# Nanobody mutations against a DUF5659 domain-containing protein, step by step

The target is a bacterial DUF5659 domain-containing protein.

Target sequence: MHTQPNKITFPTDNFQLACYLISEAIPLHSVDKANPRRVVFVFEESEQRKALTQKFLAYKALVEPHRFFSAQKDLKQLIYQNR

Starting nanobody, the binder (both chains are numbered sequentially from their first residue): QVQLQESGGGLVQAGGSLRLSCAASGSSISSYYMGWYRQAPGKQRELVAHSSISGDTGYADSVKGRFTISRDNAKNTVYLQMNSLKPEDTAVYYCNARDGSGLFAGNDYWGQGTQVTVSS

Modelled complex:
Amino acid sequence: MHTQPNKITFPTDNFQLACYLISEAIPLHSVDKANPRRVVFVFEESEQRKALTQKFLAYKALVEPHRFFSAQKDLKQLIYQNR
Amino acid sequence: QVQLQESGGGLVQAGGSLRLSCAASGSSISSYYMGWYRQAPGKQRELVAHSSISGDTGYADSVKGRFTISRDNAKNTVYLQMNSLKPEDTAVYYCNARDGSGLFAGNDYWGQGTQVTVSS
């Protein structure tokens, strides 16, 4: 019986990276709140997601400020809205 | 909702150049992550070039230095300048726009494709 990997996602607990990816239209696949002290944002994997993450980690990312602030607000709301 | 229409494909000799255009209507391209993909017969569609909402660009290794993506917001059009073309660049080229209208849902919008054929 052959099974293929089903993982086509990128998990991160880096809140600022998650905001950046959202601000660039990378869709969020899910949010893992199993540990309430460490929320994990799970994104769909893509070449665009990889390229953006590389820019972010190299301190080379460019953002439109209103989009980044809006992403931050939306993610904070998502984290806390379940309670 | 954005509608995309590619043009500029055709038959070209190896070493030649083409410029593909992707004219958008219904929405401004300034709100979309834009991309050019290609698909050769029997192969999977692959991302060739992309332009982020904030203006960063990226390229597949196979086309770096030869292809350039650009935007003209006034014409609501995205371009792919293809230089030093090789037979292995032969494919249908597709324009893609990705919106970020929701945290968990974004939409991908695709053009119909334009054929590029590079003869040796």
């Amino acid at each position: 019986m052959h099974t293929q990997p089903n993982k086509i996602t990128f998990p991160t607990d880096n809140f600022q990276l998650a905001c950046y990816l959202i601000s660039e239209a990378i869709p969020l696949h899910s949010v893992d709140k199993a540990n309430p002290r460490r929320v994990v944002f799970v994104f769909e994997e893509s070449e665009q997601r990889k390229a953006l993450t590389q820019k972010f980690l190299a301190y080379k990312a460019l953002v439109e400020p209103h989009r980044f602030f809006s992403a931050q607000k939306d993610l904070k709301q998502l984290i806390y809205q379940n309670r | 909702q954005v509608q995309l229409q590619e043009s500029g494909g055709g038959l070209v000799q190896a070493g030649g150049s083409l410029r593909l255009s992707c004219a958008a209507s219904g929405s401004s391209i300034s709100s979309y992550y834009m991309g050019w993909y290609r698909q050769a017969p029997g192969k999977q569609r692959e991302l060739v070039a992309h332009s982020s909402i904030s203006g960063d660009t990226g390229y597949a290794d196979s086309v770096k230095g030869r292809f350039t993506i650009s935007r003209d917001n006034a014409k609501n059009t995205v371009y792919l300048q293809m230089n030093s073309l090789k037979p292995e660049d032969t494919a249908v080229y597709y324009c893609n726009a990705r919106d970020g209208s929701g945290l968990f849902a974004g939409n991908d919008y695709w053009g119909q494709g334009t054929q590029v054929t590079v003869s040796s």

Every structure and every outcome below was computed by a structure prediction model; nobody has measured binding in an assay.

## Step 1: S52D + S54T + D56N

The complex between the target and the S52D + S54T + D56N variant was predicted to bind far less tightly than the starting design, which stayed the baseline. All three positions are in CDR2. In the starting design, binder Ser52 only grazed target Glu24 and Leu52. Ser54 did much more: its backbone and its side chain each hydrogen-bonded to Glu24, and the side chain also reached the backbone of Leu62. Asp56 lay against Lys55. The model found no reliable placement for the variant, so there are no new contacts to compare. One plausible factor is charge, since Asp52 would put a second negative group near Glu24, but the three mutations can't be separated here.

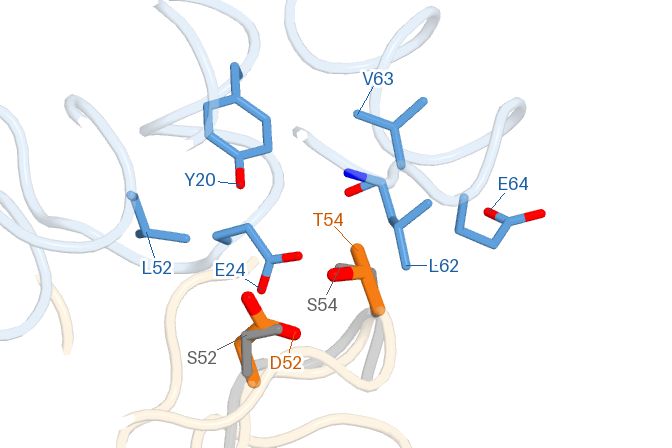
Close-up of S52D and S54T laid onto the earlier design's pose, with the old side chains in gray, the new ones in orange and target residues including Glu24, Leu52 and Leu62 in blue. Throughout, dashed lines are the polar contacts of just the one model drawn; the text goes by what most predictions agree on, which may be fewer bonds.

## Step 2: I53V + R98S

Comment attached to I53V + R98S: the pair seemed to hurt predicted binding badly, so the starting design remained the baseline. Ile53, in CDR2, had its backbone hydrogen-bonded to target Glu24 while its side chain rested on Glu24 and Arg67. Arg98, in CDR3, lay against Ala25. With both replaced, the model could not dock the binder with any confidence. Both new side chains are smaller than the old ones, so lost contact surface may be part of the story. Which of the two mattered more is unknown.

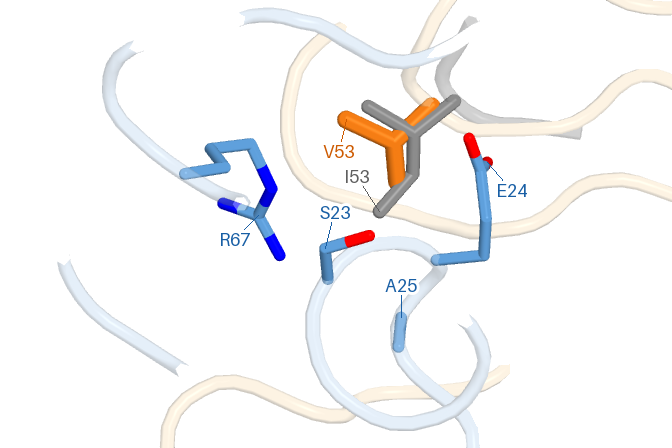
Close-up of I53V, with target residues Ser23, Glu24, Ala25 and Arg67 drawn.

## Step 3: S31D + G102T

What S31D + G102T did, basically, was boost predicted binding, and the variant became the new baseline. Ser31, in CDR1, had no steady contact with the target. Asp31 formed a salt bridge with target Arg67, a natural pairing of opposite charges. Gly102, in CDR3, touched nothing on the target, and neither did Thr102. The new salt bridge is the obvious candidate for the gain, though G102T was never tested by itself and may have contributed in a way the contacts don't reveal.

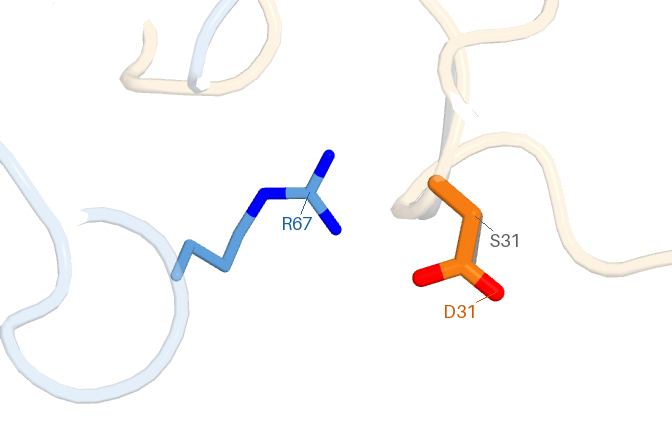
Close-up of S31D, with target residue Arg67 drawn.

## Step 4: Y33I + D99I

With Y33I + D99I, the binder appeared in the model to bind the target much less tightly, and the step 3 design was kept as the baseline. Tyr33, in CDR1, had covered three target residues at once: Glu24, Gln48 and Leu52. Asp99, in CDR3, only brushed Ala25. No dependable pose came out for the variant. Ile33 is greasy but lacks the aromatic ring and hydroxyl of tyrosine, which may leave that mixed polar and nonpolar surface poorly covered. D99I came along in the same variant, so it may share the blame.

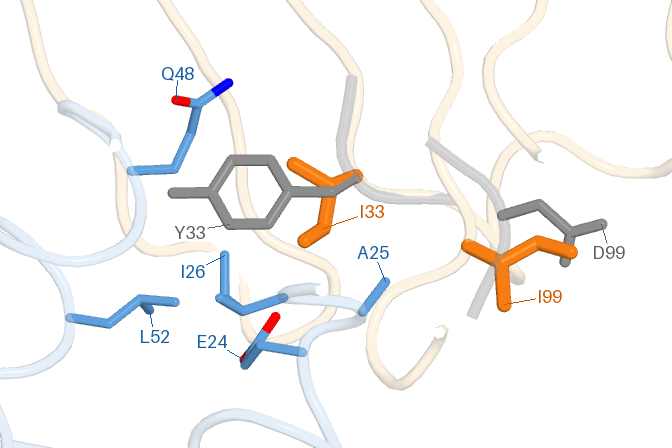
Close-up of Y33I and D99I laid onto the earlier design's pose, with target residues Glu24, Ala25, Ile26, Gln48 and Leu52 drawn.

## Step 5: S54G + D99A

In the S54G + D99A variant, predicted recognition of the target was poorer than in the baseline, which did not change. Gly54 kept the backbone hydrogen bond to target Glu24, but the side-chain hydrogen bonds to Glu24 and to the backbone of Leu62 were gone, along with the packing on Leu62. Ala99 grazed Ala25 just as Asp99 had. Elsewhere, binder Asp56 picked up a hydrogen bond to the backbone of Leu62 and packed against that residue, Leu103 gained contact with Leu75, and His50 lost Gln48. Glycine has no side chain to offer polar contacts, and the gains nearby probably didn't make up for that.

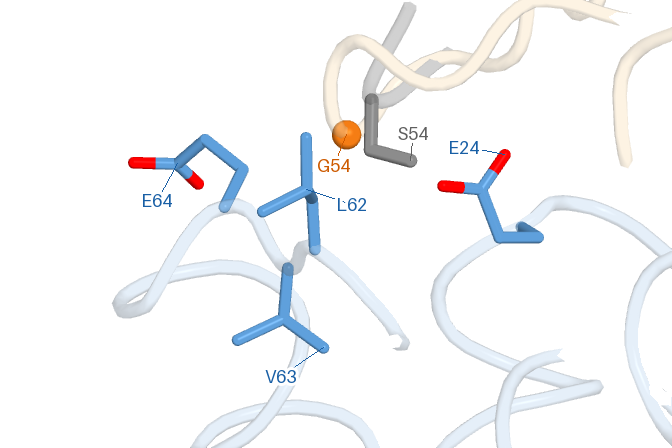
Close-up of S54G, with target residues Glu24, Leu62, Val63 and Glu64 drawn.

## Step 6: D56S + G106T

Versus the baseline, the D56S + G106T variant was probably the stronger binder by the model's reckoning, and it became the new baseline. Asp56 had been packed on target Lys55 and salt-bridged to it. Ser56 gave up the salt bridge but still touched Lys55. In CDR3, Gly106 had made no steady contact, whereas Thr106 packed on Pro27. Ser52 also gained a hydrogen bond to Glu24, while Arg98 lost its contact with Ala25. The added side chain at 106 may have helped by covering Pro27. Why losing a salt bridge was tolerated is not clear from the contacts.

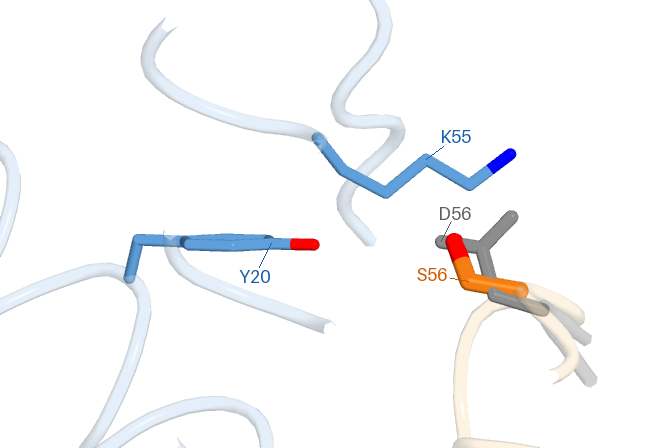
Close-up of D56S, with target residues Tyr20 and Lys55 drawn.

## Step 7: L103S + F104S

The complex between the target and the L103S + F104S variant was predicted to bind far less tightly than the baseline, so the step 6 design stayed in place. These CDR3 neighbors had carried much of the nonpolar contact. Leu103 sat on target Ile22, Asp74 and Leu78, with a backbone-to-backbone hydrogen bond to Leu28. Phe104 covered Leu28, His29, Ser30, Val31 and Leu78. With serine at both positions, the model lost confidence in the pose. Serine is small and polar, so it likely can't replace two large greasy side chains on this surface.

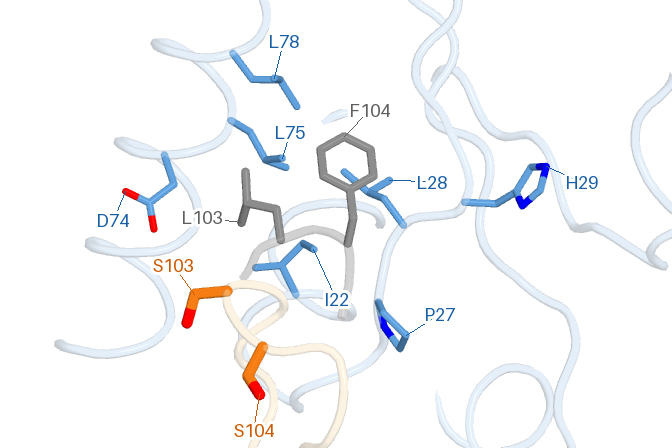
Close-up of L103S and F104S laid onto the earlier design's pose, with target residues including Ile22, Leu28, His29, Asp74 and Leu78 drawn.

## Step 8: S56D + L103I

Comment attached to S56D + L103I: it seemed to hurt predicted binding, and the baseline was unchanged. Asp56 packed on target Lys55, as Ser56 had, but without a salt bridge this time. Ile103 kept Ile22, Asp74 and the backbone hydrogen bond to Leu28, yet lost Leu78. Phe104 next door also let go of Ser30. Isoleucine is as greasy as leucine but branches differently, so shape may be what counted at 103. The return of Asp56 could equally have played a part.

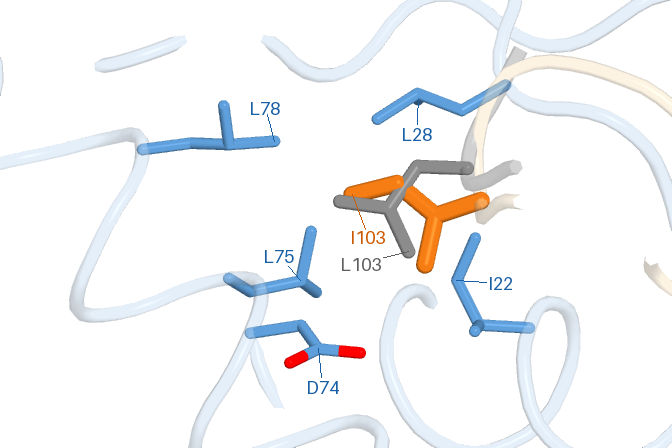
Close-up of L103I, with target residues Ile22, Leu28, Asp74, Leu75 and Leu78 drawn.

## Step 9: S52R + S54T + A105T

What S52R + S54T + A105T did, basically, was reduce predicted binding by a large margin, leaving the step 6 design as the baseline. Before the change, Ser52 hydrogen-bonded to target Glu24, Ser54 held its bonds to Glu24 and the backbone of Leu62, and Ala105 in CDR3 merely skimmed Pro27. Afterwards there was no trustworthy pose. Arg52 has a charge that should suit Glu24, so charge alone doesn't account for the failure. All three replacements are bulkier, and crowding is a reasonable guess. S54T had also been present in the step 1 failure, though never alone.

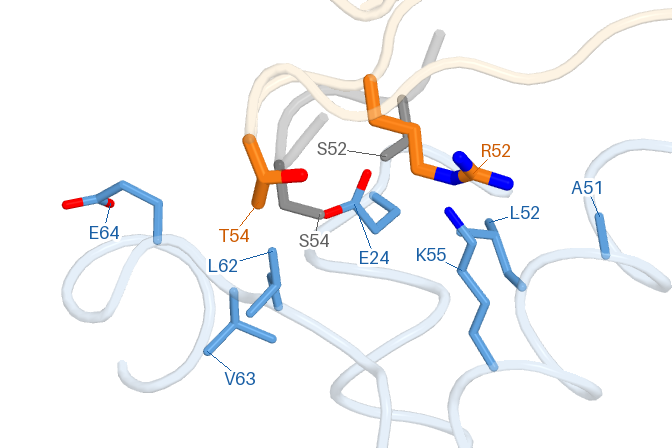
Close-up of S52R and S54T, with target residues including Glu24, Leu52, Lys55 and Leu62 drawn.

## Step 10: S52A + S56D + L103V

With S52A + S56D + L103V, the binder appeared in the model to bind the target much less tightly, and the baseline held. Ala52 lost the hydrogen bond to target Glu24 and only skimmed Glu24 and Leu52. Asp56 did well on paper, with a salt bridge to Lys55 and a hydrogen bond to the backbone of Leu62. Val103 kept Ile22, Asp74 and the backbone bond to Leu28, and touched Leu28 more fully, but no longer reached Leu78. Arg98 regained Ala25, and Phe104 lost Ser30. Valine is shorter than leucine, which may explain the gap at Leu78. The new polar contacts at 56 evidently didn't rescue the combination.

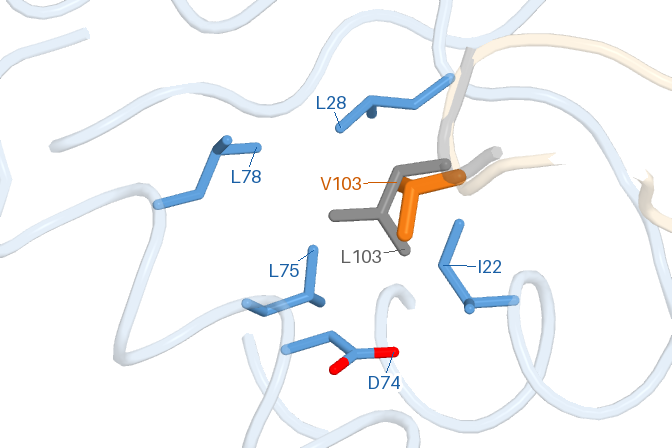
Close-up of L103V, with target residues Ile22, Leu28, Asp74, Leu75 and Leu78 drawn.

## Step 11: D99N + G100A + A105K

In the D99N + G100A + A105K variant, predicted recognition of the target was improved over the baseline, and this design took over as the new baseline. All three positions are in CDR3. Asn99 only grazed target Ala25, as Asp99 had. Ala100 packed on Ala25, where Gly100 had barely reached it. Lys105 stayed at the edge of Pro27, much like Ala105. Meanwhile Ser56 loosened its contact with Lys55. The small greasy methyl group of Ala100 against Ala25 is the clearest local gain, but the contacts don't settle how much each mutation contributed.

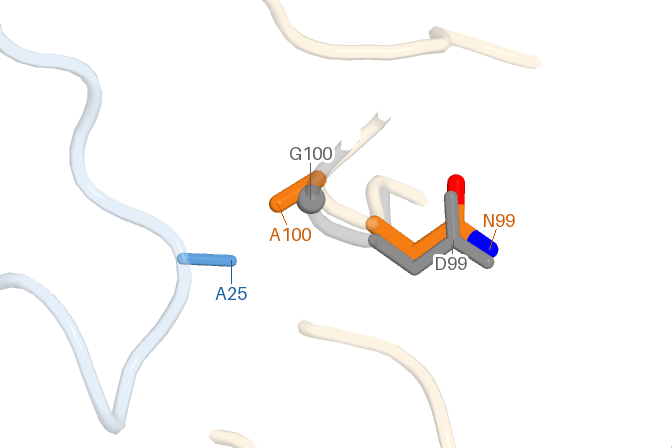
Close-up of D99N and G100A, with target residue Ala25 drawn.

## Step 12: Y33S + R98W

Versus the baseline, the Y33S + R98W variant was probably a much weaker binder, according to the model, and the step 11 design was kept. Ser33 made no steady contact, so the coverage of target Glu24, Gln48 and Leu52 by Tyr33 disappeared. Trp98 went the other way: Arg98 had only brushed Ala25 and Gln48, while the tryptophan packed on Met1, Ala25, Ile26 and Gln48. Leu103 lost Leu78. Serine is likely too small to stand in for tyrosine at 33, and the extra aromatic surface at 98 did not compensate.

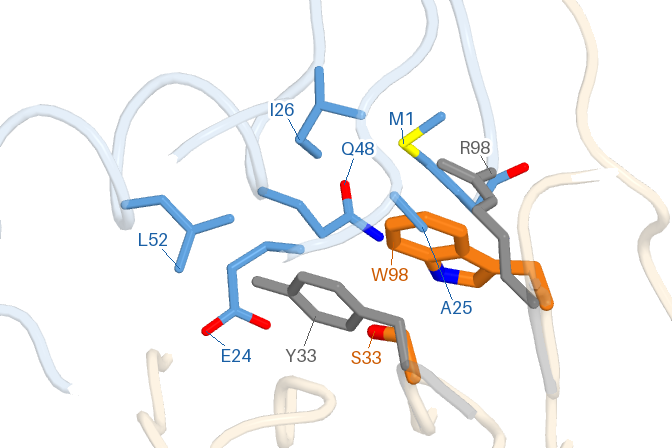
Close-up of Y33S and R98W, with target residues including Met1, Glu24, Ala25, Gln48 and Leu52 drawn.

## Step 13: S52N + F104Y

The complex between the target and the S52N + F104Y variant was predicted to bind far less tightly than the baseline, which carried on unchanged. Asn52 hydrogen-bonded to target Gln48 instead of Glu24. Tyr104 kept Leu28 and His29 but lost Ser30, Val31 and Leu78. The disturbance spread: Tyr33 lost Glu24 and Leu52, and framework Tyr37 lost its hydrogen bond to Gln48, although Arg98 gained one there. Tyrosine differs from phenylalanine by one polar hydroxyl, which may sit poorly against this largely nonpolar surface. S52N may have done some of the damage too.

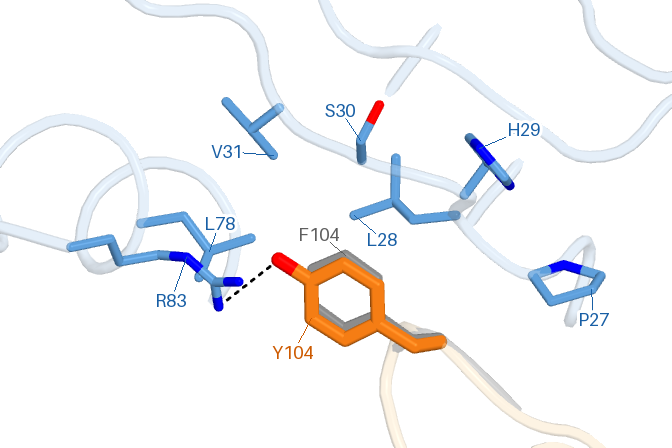
Close-up of F104Y, with target residues including Leu28, His29, Ser30, Val31 and Leu78 drawn.

## Step 14: I53F + S56Y

Comment attached to I53F + S56Y: it seemed to hurt predicted binding severely, so the baseline stayed put. Looked at locally, the new residues did fine. Phe53 kept the backbone hydrogen bond to target Glu24 and the packing on Glu24 and Arg67, and added Ala25. Tyr56 packed on Lys55, which Ser56 had only grazed. The losses were elsewhere: Tyr33 came off Leu52, and Ala100 came off Ala25. Two large aromatic rings in CDR2 may have shifted the neighboring contacts, but the changes listed look too modest to explain so large a drop.

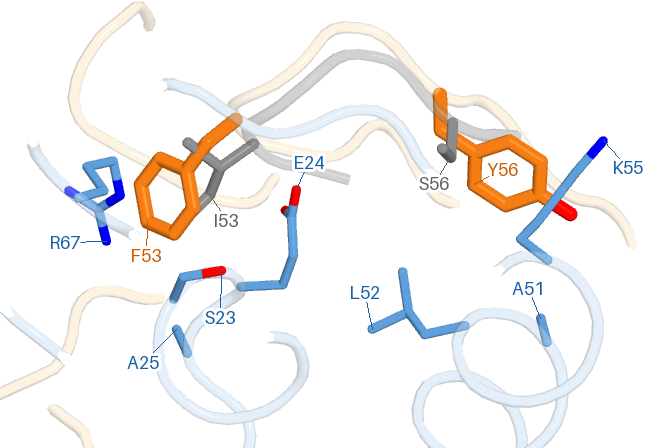
Close-up of I53F and S56Y, with target residues including Glu24, Ala25, Leu52, Lys55 and Arg67 drawn.

## Step 15: S54R + T106N

What S54R + T106N did, basically, was reduce predicted binding by a wide margin, and the baseline was retained. Ser54 had been hydrogen-bonded to target Glu24 and the backbone of Leu62 while packing on Leu62 and Val63. Thr106 had rested on Pro27. The model gave no convincing pose for the variant. Arginine's charge might have been expected to suit Glu24, so its much greater size is the likelier problem at a spot where serine already fitted closely. T106N may also have weakened the contact with Pro27.

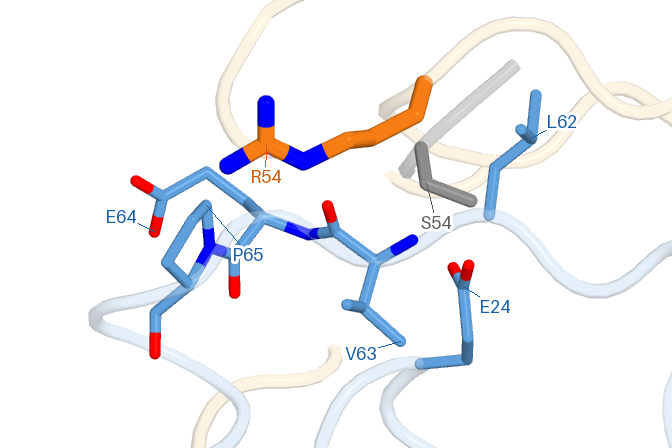
Close-up of S54R laid onto the earlier design's pose, with target residues Glu24, Leu62, Val63, Glu64 and Pro65 drawn.

## Step 16: I53F + S54Y + S56F

With I53F + S54Y + S56F, the binder appeared in the model to bind the target less tightly, so the baseline was not replaced. Phe53 behaved as in step 14, keeping its backbone bond to target Glu24 and adding Ala25. Tyr54 packed on Glu24, Leu62, Val63, Glu64 and Arg67, but all of Ser54's hydrogen bonds were lost. Phe56 covered Ala51, Leu52 and Lys55. Ala100 again lost Ala25. More aromatic surface apparently did not repay the missing polar contacts.

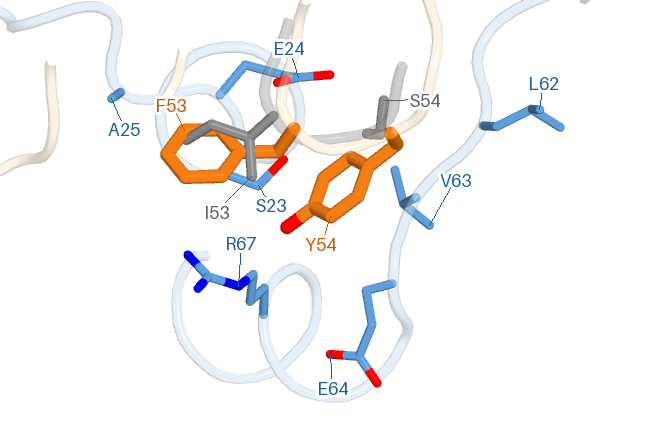
Close-up of I53F and S54Y, with target residues including Glu24, Ala25, Leu62, Val63 and Arg67 drawn.

## Step 17: S56R + T57V + L103D

In the S56R + T57V + L103D variant, predicted recognition of the target was far poorer than in the baseline, which remained the step 11 design. Ser56 and Thr57 had made only marginal contact around target Lys55, while Leu103 was a main anchor on Ile22, Asp74 and Leu78. The variant had no reliable pose. Asp103 would bring a negative charge to a greasy patch and close to Asp74, which probably hurt. Arg56 near Lys55 is another clash of like charges, so the blame can't be pinned on one mutation.

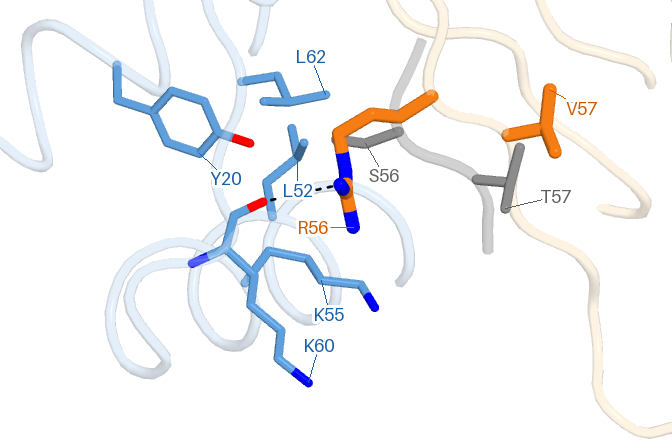
Close-up of S56R and T57V, with target residues Tyr20, Leu52, Lys55, Lys60 and Leu62 drawn.

## Step 18: S56V + N99F + L103M

Versus the baseline, the S56V + N99F + L103M variant was probably the weaker binder, as the model saw it, and the baseline stood. Met103 kept every contact of Leu103 and added target Leu75. Val56 packed on Ala51, Leu52 and Lys55. Phe99, however, had no steady contact, Tyr33 traded Glu24 for Ile26, and Ser54 lost its packing on Leu62 and Val63. The bulkier side chains may have disturbed those neighbors, though the contacts don't show which mutation was responsible.

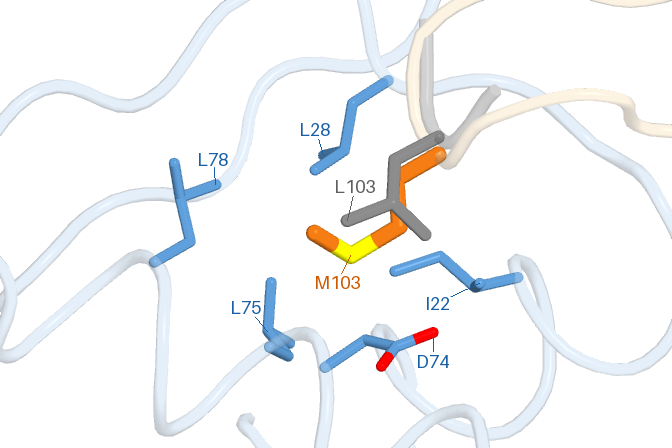
Close-up of L103M, with target residues Ile22, Leu28, Asp74, Leu75 and Leu78 drawn.

## The best design and what this target wants

The best design overall was the one from step 11, which carries S31D + D56S + D99N + G100A + G102T + A105K + G106T and was predicted to bind far better than the starting nanobody.

Final sequence: QVQLQESGGGLVQAGGSLRLSCAASGSSISDYYMGWYRQAPGKQRELVAHSSISGSTGYADSVKGRFTISRDNAKNTVYLQMNSLKPEDTAVYYCNARNASTLFKTNDYWGQGTQVTVSS

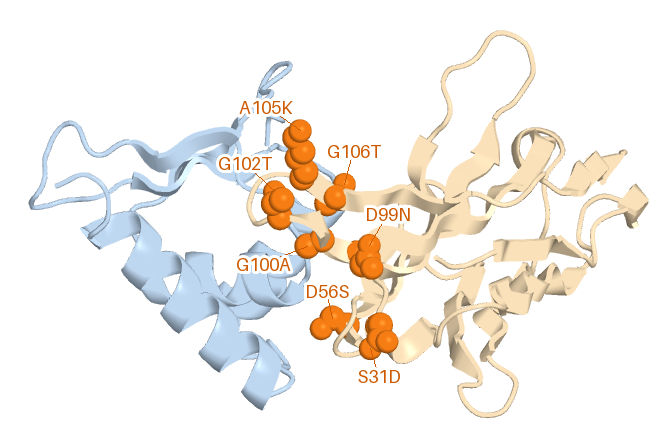
The whole final complex, with the target in pale blue, the binder in pale orange and the side chains that differ from the start as orange spheres.

The predictions favor a binder that meets target Glu24, Gln48 and Leu52 with a tyrosine at position 33; isoleucine and serine there both came with large losses. At 54 they favor serine, small and able to hydrogen-bond to Glu24 and the backbone of Leu62. Glycine, threonine, arginine and tyrosine all appeared in weaker variants. Serine also looks best at 52, where aspartate, asparagine, arginine and alanine fared badly, and isoleucine at 53, where valine and phenylalanine did. Each of those changes was tested alongside others, so the case is suggestive, not proven.

In CDR3, the predictions favor leucine at 103 and phenylalanine at 104, set against the greasy surface around Ile22, Leu28 and Leu78. Polar or charged replacements came with large losses, and even close relatives of leucine did not improve matters. Smaller additions look worthwhile where there is room: an aspartate at 31 facing Arg67, an alanine at 100 against Ala25 and a threonine at 106 on Pro27, each credited only provisionally because it arrived with partners.

Position 56 is a useful caution. Serine was in the best design, while aspartate, despite its attraction to Lys55, and larger side chains, despite their extra contact, were in variants that did worse. What the predictions advise against, then, is bulk in CDR2, polar groups in the Leu103 and Phe104 patch, and judging a mutation by its own new contacts without checking what its neighbors lost.